The target is ethanolamine-phosphate cytidylyltransferase.

Target sequence: MATTQTIIEFAEGRAPRPTDKIVYVCGAFDLFHIGHLSFLEEAAKLGDYLIVGILNDQIINEYKGSNHPIMSLHERVLSVLAYKPVNEVVIGAPYCVSDDIIDRFNISVVCQGSRVPHHDKSGNDPFEAPKRRGIYCEVDSGSDMTTEKIIERIIEHR

Starting binder sequence: SSSLFEELKSMSPDELSEAARESYEELLREAGVDEEEIKKLRAARRVHMKDVAEKFLAKIEKKPDSEFTRSFKKFLRRRLKRLSQ

Predicted complex (target, then binder):
Amino acid sequence: MATTQTIIEFAEGRAPRPTDKIVYVCGAFDLFHIGHLSFLEEAAKLGDYLIVGILNDQIINEYKGSNHPIMSLHERVLSVLAYKPVNEVVIGAPYCVSDDIIDRFNISVVCQGSRVPHHDKSGNDPFEAPKRRGIYCEVDSGSDMTTEKIIERIIEHR
Amino acid sequence: SSSLFEELKSMSPDELSEAARESYEELLREAGVDEEEIKKLRAARRVHMKDVAEKFLAKIEKKPDSEFTRSFKKFLRRRLKRLSQ
Repeated sequence: MATTQTIIEFAEGRAPRPTDKIVYVCGAFDLFHIGHLSFLEEAAKLGDYLIVGILNDQIINEYKGSNHPIMSLHERVLSVLAYKPVNEVVIGAPYCVSDDIIDRFNISVVCQGSRVPHHDKSGNDPFEAPKRRGIYCEVDSGSDMTTEKIIERIIEHR
Repeated sequence: SSSLFEELKSMSPDELSEAARESYEELLREAGVDEEEIKKLRAARRVHMKDVAEKFLAKIEKKPDSEFTRSFKKFLRRRLKRLSQ
């Protein structure tokens, strides 16, 4: 049972209605910053209900290496939920947006959360399913801010 | 680099949260946001964060007990205590 992922859903406010156009984004959202805010704001405009998948610490570390993530899953979840456009989070979201995830959450649009992601561990496109279904979208946040830049700023101020 | 990350990992969750907030506010200053607006945003976010944490805790308290739910409840209770101070 070494790789079982736990997926927990939490809606800050109302549940999705059957007529809602559901937008899904997924990412680390580490050291929640202006780039994340701008992206989520633009993604929210694409529908009626925004679900944010939040990767657990192990997945982030496997793909980013070093000591990523800086903030615990708990902190990252709370930071994202506290941002008004976010309706629901999926805690422990898988790296790939599979057909199962799309069907389970009745997703209408999948947006890329940051830079074009690296391949999954098998070399496959993590957005293959949304692209194949014609529901994949890329959104320009308008910000160059990165978690690495925030880390540098924190260190400089100590 | 790995040495920078080790330094950050020695910080408490509260220290990290405060450092992240300070970095965000500095970016706002660089973008020309005045200090009164920054204070207003900080206060509004604190109020909203408390509301969200309270709602999340209430919902997770109704879920079956597990290691995962226990860790989140513990985190939320600690965070609410800090936000109320």

Every structure and outcome below is a computer prediction, not a lab measurement.

## Round 1: Helix 1, position 8

Does the L8E variant bind less well than the starting design? Yes, predicted binding is weaker. The binder's Leu8 rests against the target's Ile70, Ile151 and Ile155. Glu8 gains a hydrogen bond to the target's Asn67 but loses Ile155, and placing a charge among isoleucines probably costs more than that bond returns.

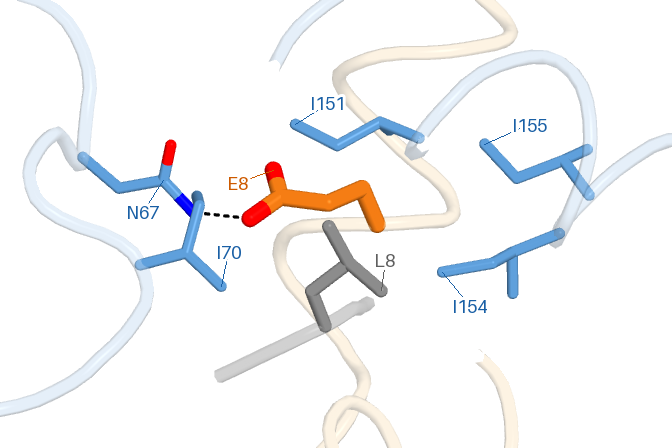
L8E near target Asn67, Ile70, Ile151 and Ile155, with the old side chain gray, the new one orange and target residues blue. These views use one predicted model apiece and draw its polar contacts as dashes; only those that persist from model to model count as bonds in the text.

## Round 2: Helix 3, position 55

Is K55Y tolerated without loss of affinity? No, predicted affinity drops sharply. The binder's Lys55 forms a salt bridge with the target's Glu12. Tyrosine still touches that glutamate but cannot pair with its charge, which likely explains the loss.

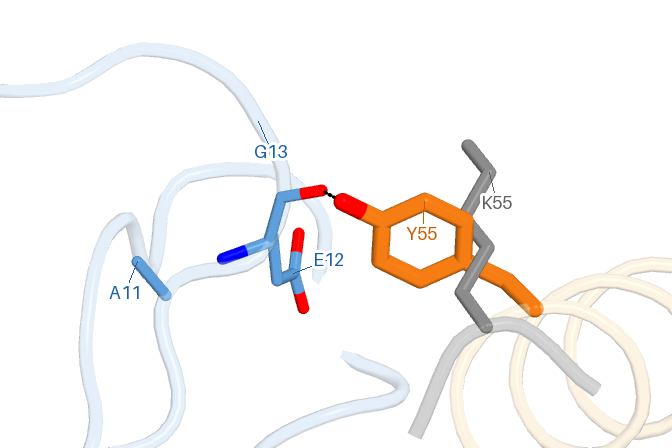
K55Y beside target Ala11, Glu12 and Gly13.

## Round 3: Helix 2, position 23

For binding, is S23A one to keep or toss? Either would do, as modelled binding is about the same. Serine and alanine both only graze the target's Ile150, Arg153 and Ile154, so the hydroxyl seems to add little. The starting design remains the running best.

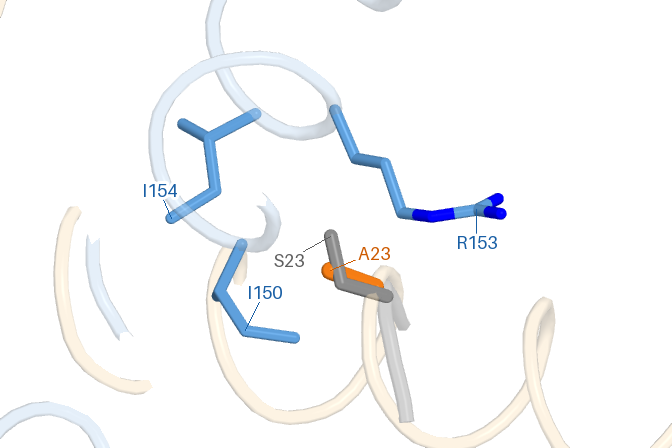
S23A near target Ile150, Arg153 and Ile154.

## Round 4: Helices 1, 3 and 4

Should L8A/F56L/F72Y/F75Y count as a gain in binding? No, the prediction is roughly neutral. Ala8 only brushes the target's isoleucines, Leu56 holds on to just Phe10, and Tyr72 and Tyr75 lose the target's Val77 and Leu78, respectively. New contacts from the binder's Leu4, Phe5 and Lys9 may compensate. The set is not carried forward.

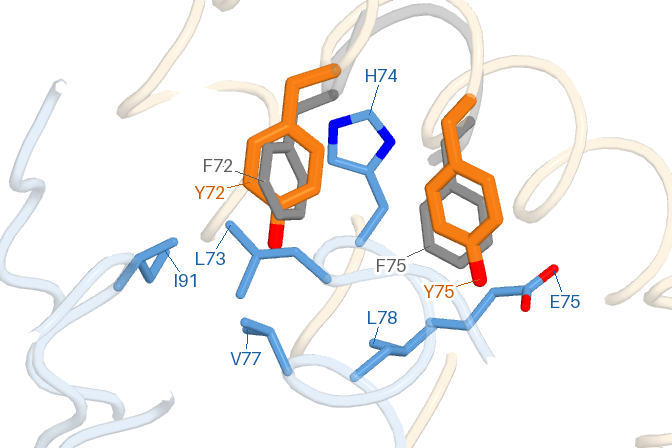
F72Y and F75Y around target His74, Glu75, Val77, Leu78 and Ile91.

## Round 5: Positions 7, 8, 56 and 72

Does E7M/L8T/F56Q/F72L bind less well than the running best? Yes, far less well in the prediction, which no longer places the binder with confidence. The binder's Leu8, Phe56 and Phe72 all cover hydrophobic target surface, the two rings sharing Val77 and Ile91. Making them smaller or more polar together may remove too much, though no single mutation can be blamed.

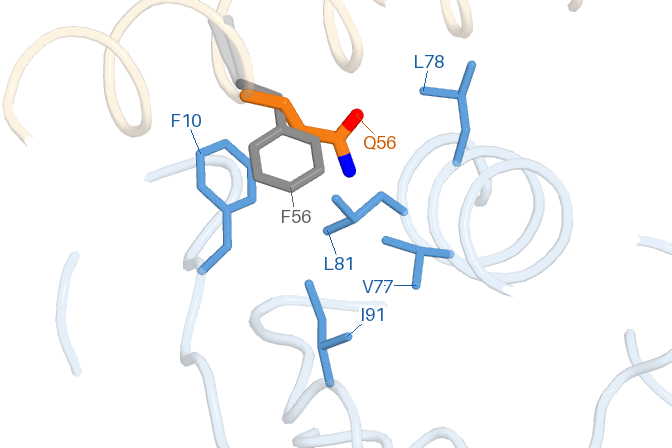
F56Q laid onto the earlier design's pose, near target Phe10, Val77, Leu81 and Ile91.

## Round 6: Tyrosine at 75

Is F75Y alone tolerated? Yes, with computed affinity about unchanged. Like the binder's Phe75, tyrosine lies against the target's His74, Glu75 and Leu78. It adds a hydrogen bond to Glu75 without clear benefit, perhaps because water serves those groups equally well. Phenylalanine stays.

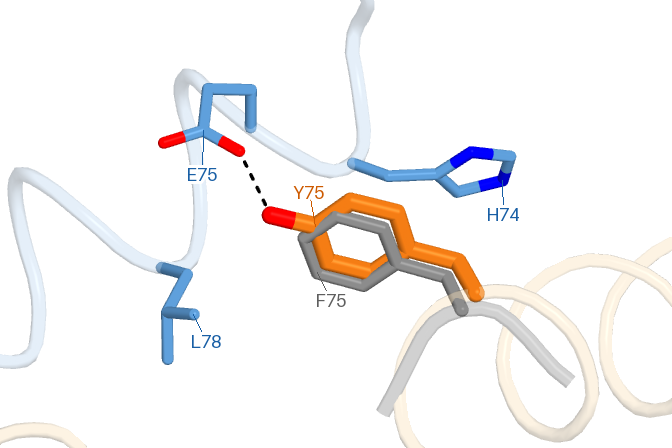
F75Y against target His74, Glu75 and Leu78.

## Round 7: Leucine at 75

Keep or toss F75L? Toss it, since predicted binding is much worse. Leucine retains the target's His74 and Glu75 but loses Leu78, and the binder's Ser71 drops its hydrogen bond to His74. Being hydrophobic is apparently not enough here.

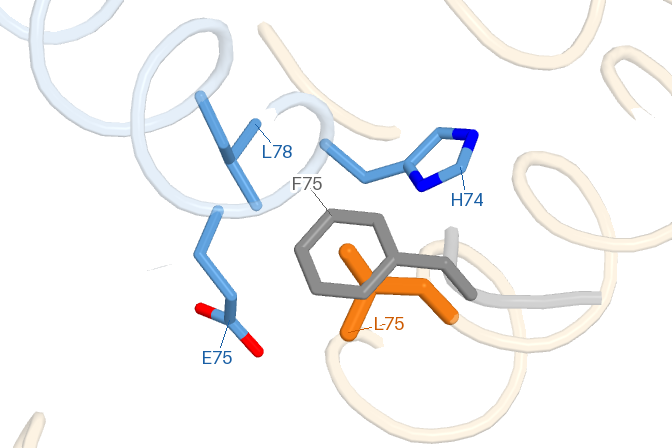
F75L beside target His74, Glu75 and Leu78.

## Round 8: Serine at 75

Is F75S a gain-of-binding variant? No, it loses a great deal of predicted binding. Ser75 reaches only the target's His74. The binder's Ser71 hydrogen bond and Lys55 salt bridge also disappear, while its His48 finds new hydrogen bonds. Taken together, the substitutions at 75 suggest that a broad aromatic ring helps seat helix 4.

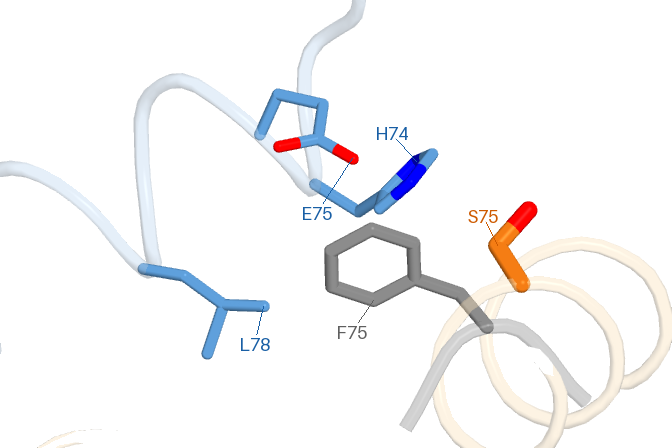
F75S near target His74, Glu75 and Leu78.

## Round 9: Helices 1 and 3

Does F5M/E6Q/L8A/A53Y bind less well than the running best? Yes, modelled binding falls. Met5 trades the target's Ser66 and Asn67 for Ile151, Gln6 skims Asn67, and Ala8 keeps only Ile151. Tyr53 hydrogen-bonds to the backbone of the target's Leu78, but the binder's Met49, Phe56 and Phe68 each lose a hydrophobic contact. The bulky tyrosine may disturb its neighbours, though its effect is not isolated.

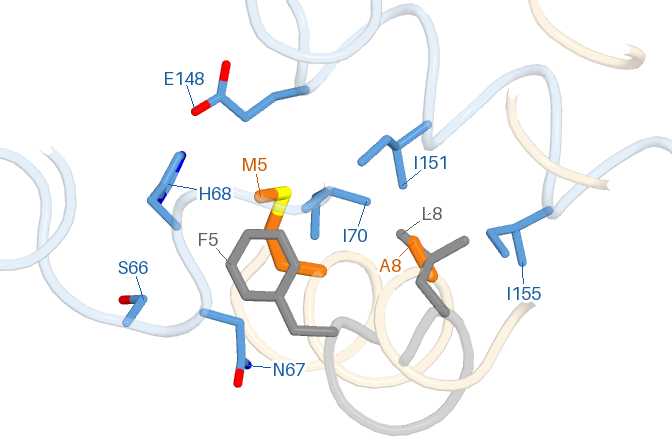
F5M and L8A near target Asn67, His68, Ile70, Ile151 and Ile155.

## Round 10: Positions 4, 26, 52 and 72

Is L4I/E26N/V52L/F72Y tolerated without loss of affinity? No, predicted affinity declines. Ile4 keeps the target's Ile155, Asn26 meets His157, and Leu52 spreads onto Phe10, Leu78 and Ala82. Tyr72 gives up the target's Ile91 but hydrogen-bonds to the His74 backbone. With so much gained, the contacts do not readily explain the decline.

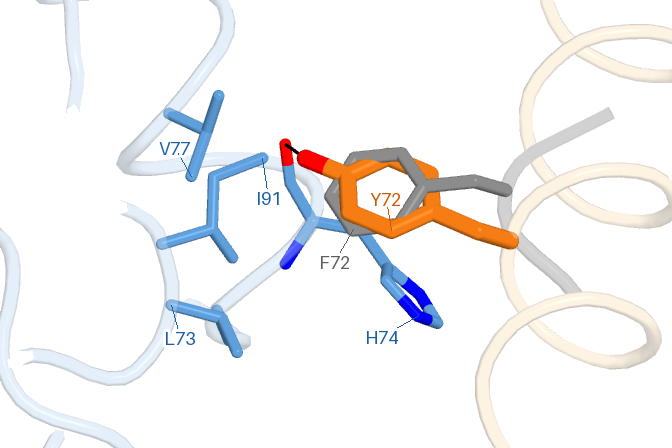
F72Y among target Leu73, His74, Val77 and Ile91.

## Round 11: Tryptophan at 72

Is F72W one to keep or toss? Keep it, because predicted binding improves. Tryptophan touches the same target residues as the binder's Phe72: His74, Val77 and Ile91. Its larger ring plausibly fills this mostly hydrophobic site better, even though the binder's Phe56 loses Val77 and its Phe68 loses Ile91. This variant becomes the running best.

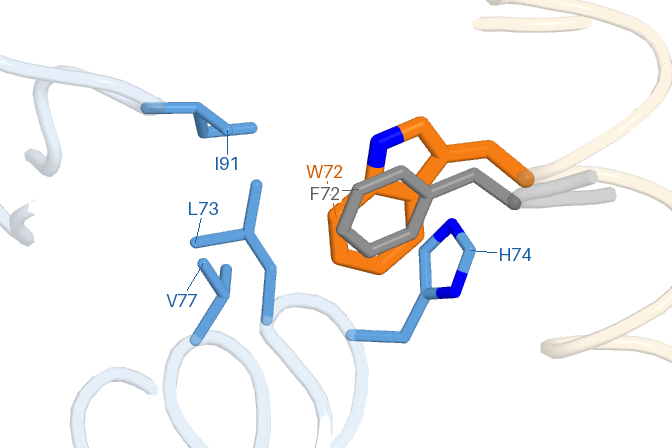
F72W among target Leu73, His74, Val77 and Ile91.

## Round 12: Glutamine at 7

Should E7Q be considered a gain in binding? No, computed binding is essentially level. The binder's Glu7 leans on the target's Ile155, and glutamine does the same, so the negative charge looks dispensable. Glu7 stays.

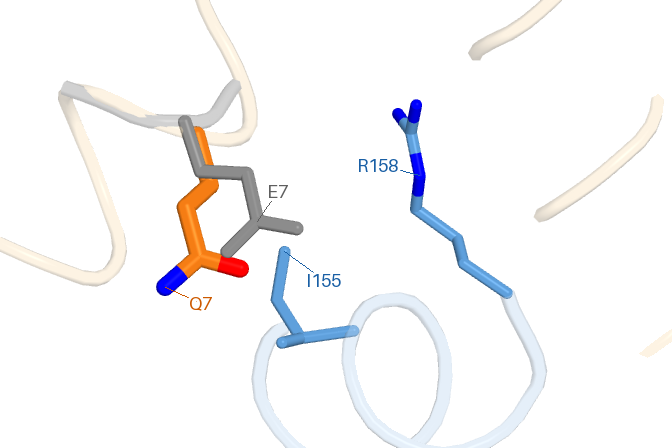
E7Q near target Ile155 and Arg158.

## Round 13: Helix 4, position 68

Does F68E bind less well than the running best? No, it is predicted to bind about as well. With Trp72 in place, the binder's Phe68 contacts only the target's Ile8, as does glutamate. The position probably lies at the rim, where a charge can stay in water. The mutation is not adopted.

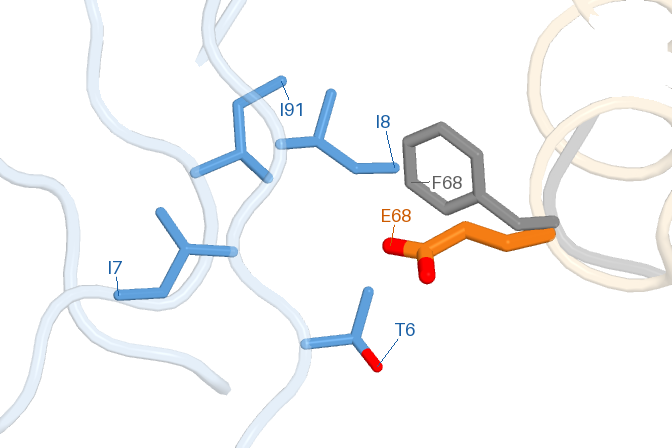
F68E near target Ile8 and Ile91.

## Round 14: Along helix 2

Is S17A/A20N/S23A/Y24N tolerated without loss of affinity? Yes, and predicted affinity even improves. The binder's Ala20 had little contact, whereas Asn20 rests against the target's Leu31 and hydrogen-bonds to the Phe32 backbone. The binder's Tyr24 lay on the target's Ile34 and Leu37, whereas Asn24 meets His33 and hydrogen-bonds to the backbone of Phe32 and Ile34. Ala17 and Ala23 make only glancing contact.

Asparagine's amide can both donate and accept hydrogen bonds, which suits exposed backbone. The pair is a likely source of the gain, although neither is tested alone. All four mutations join F72W in the running best.

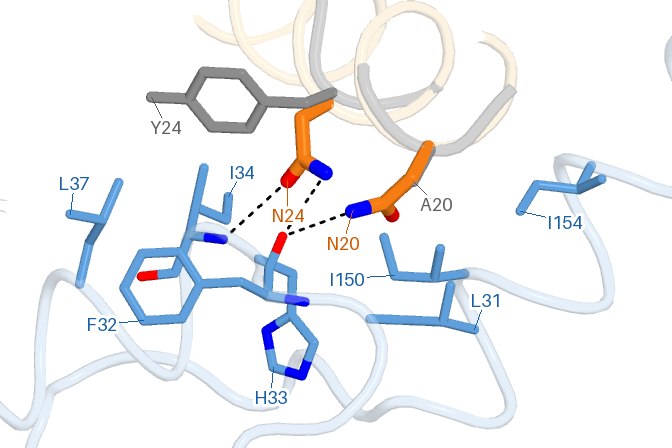
Y24N and A20N beside target Leu31, Phe32, His33 and Ile34.

## Round 15: Positions 6, 30, 56 and 63

Keep or toss E6P/E30W/F56H/K63P? Toss, as modelled binding is far weaker. Trp30 still touches the target's Arg153 but forfeits Glu30's salt bridge, and His56 sets a more polar ring against the target's Phe10 and Leu81. Neither proline has a steady target contact, yet Pro6 may distort helix 1, where the binder's Leu4, Phe5 and Leu8 each lose an isoleucine contact. Any of these changes could contribute.

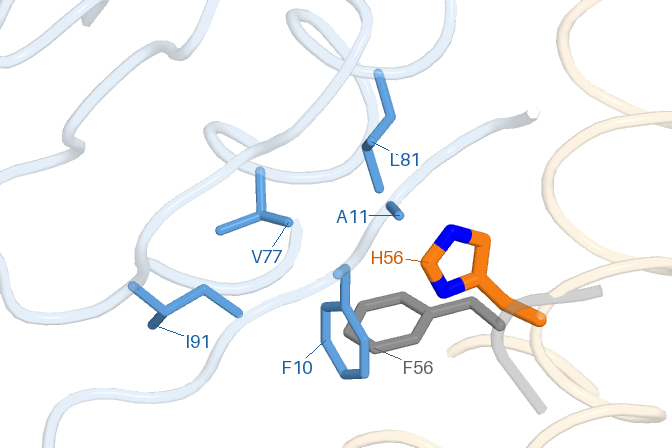
F56H near target Phe10, Val77, Leu81 and Ile91.

## Round 16: Lysine at 7

Is E7K a gain-of-binding variant? No, predicted binding hardly moves. Lys7 lies against the target's Ile155 just as glutamate and glutamine do, suggesting that this contact is indifferent to charge. The running best is unchanged.

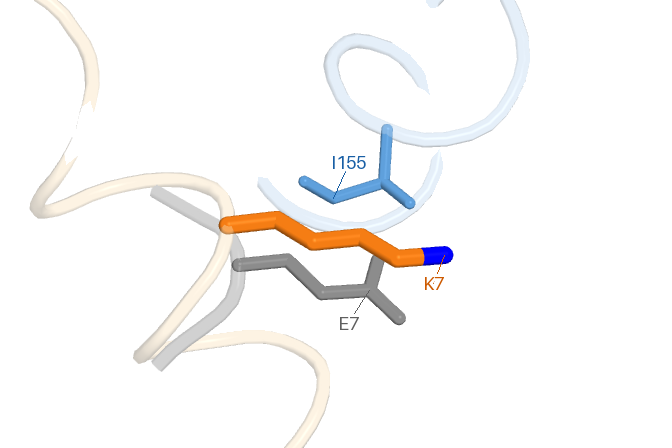
E7K beside target Ile155.

## Round 17: Positions 8, 20, 52 and 71

Does L8Y/N20Y/V52A/S71P bind less well than the running best? Yes, the prediction is weaker. Tyr8 keeps only Ile70 of the target's isoleucines, Ala52 loses the target's Glu12, and Pro71 cannot make serine's hydrogen bond to His74. Tyr20 preserves the bond to the target's Phe32 backbone, but the binder's Asn24 loses its backbone hydrogen bonds, possibly crowded out by the ring. The cost cannot be pinned on one mutation.

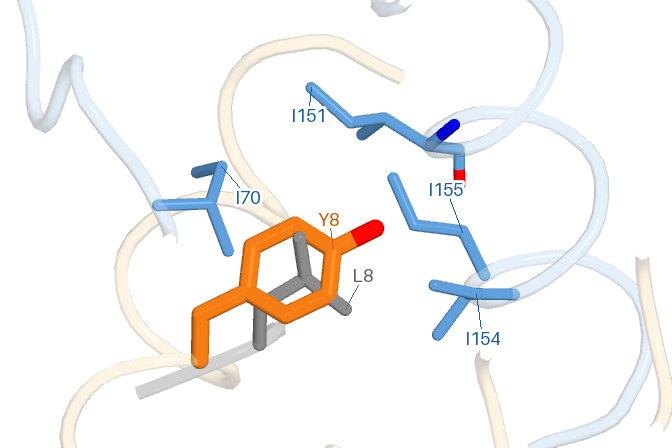
L8Y near target Ile70, Ile151, Ile154 and Ile155.

## Round 18: Helix 1, position 5

Is F5D tolerated without loss of affinity? Yes, computed affinity is about the same. The binder's Phe5 covers the target's Asn67, His68, Ile70 and Ile151, while aspartate merely grazes Ser66 and Asn67. The contacts do not explain why shedding so much costs so little. Phe5 is retained.

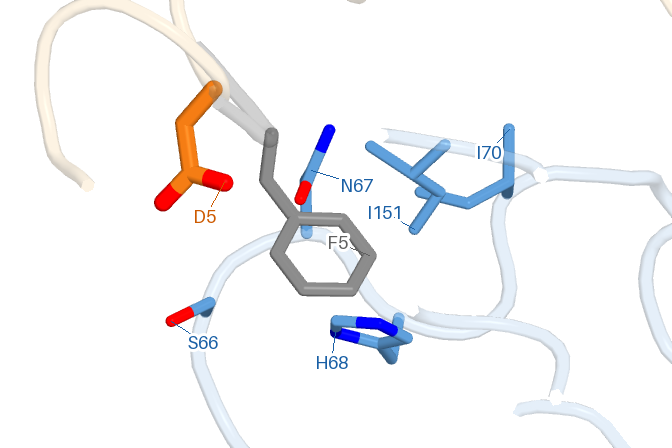
F5D near target Ser66, Asn67, His68, Ile70 and Ile151.

## What this target wants

The best design overall comes from round 14 and carries S17A/A20N/S23A/Y24N/F72W. Its interface is modelled with confidence, and its predicted binding is far better than the starting design's.

Final binder sequence: SSSLFEELKSMSPDELAEANREANEELLREAGVDEEEIKKLRAARRVHMKDVAEKFLAKIEKKPDSEFTRSWKKFLRRRLKRLSQ

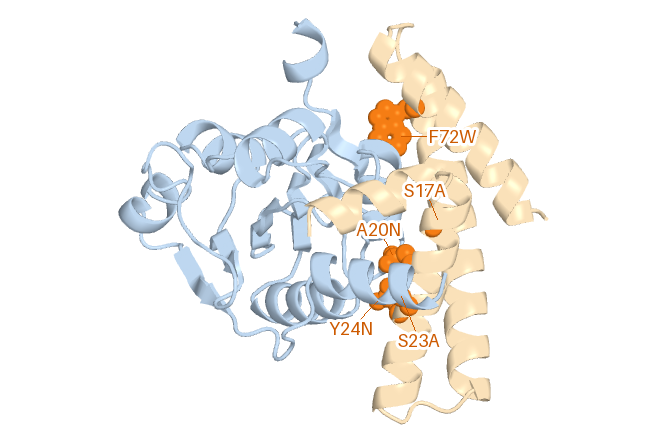
The final complex, with the target pale blue, the binder pale orange and side chains that differ from the start as orange spheres.

The predictions favor aromatic rings on the binder's helix 4: tryptophan at 72 over the target's His74, Val77 and Ile91, and phenylalanine or tyrosine at 75 along His74, Glu75 and Leu78. They also favor Lys55 opposite the target's Glu12, and the helix 2 set in which Asn20 and Asn24 bond to the backbone around the target's Phe32.

Binder positions 8 and 56 face hydrophobic surface and appear best left nonpolar, while Glu30 seems worth keeping for the target's Arg153, though the evidence at 30 and 56 comes only from combined mutations. Binder positions 5, 7, 23 and 68 accept the single substitutions tried.

The predictions argue against a smaller, nonaromatic side chain at 75, giving up the salt bridge at 55, and glutamate at 8. Helical prolines and polar residues at 56 also deserve caution, since they appear only in variants predicted to bind less well.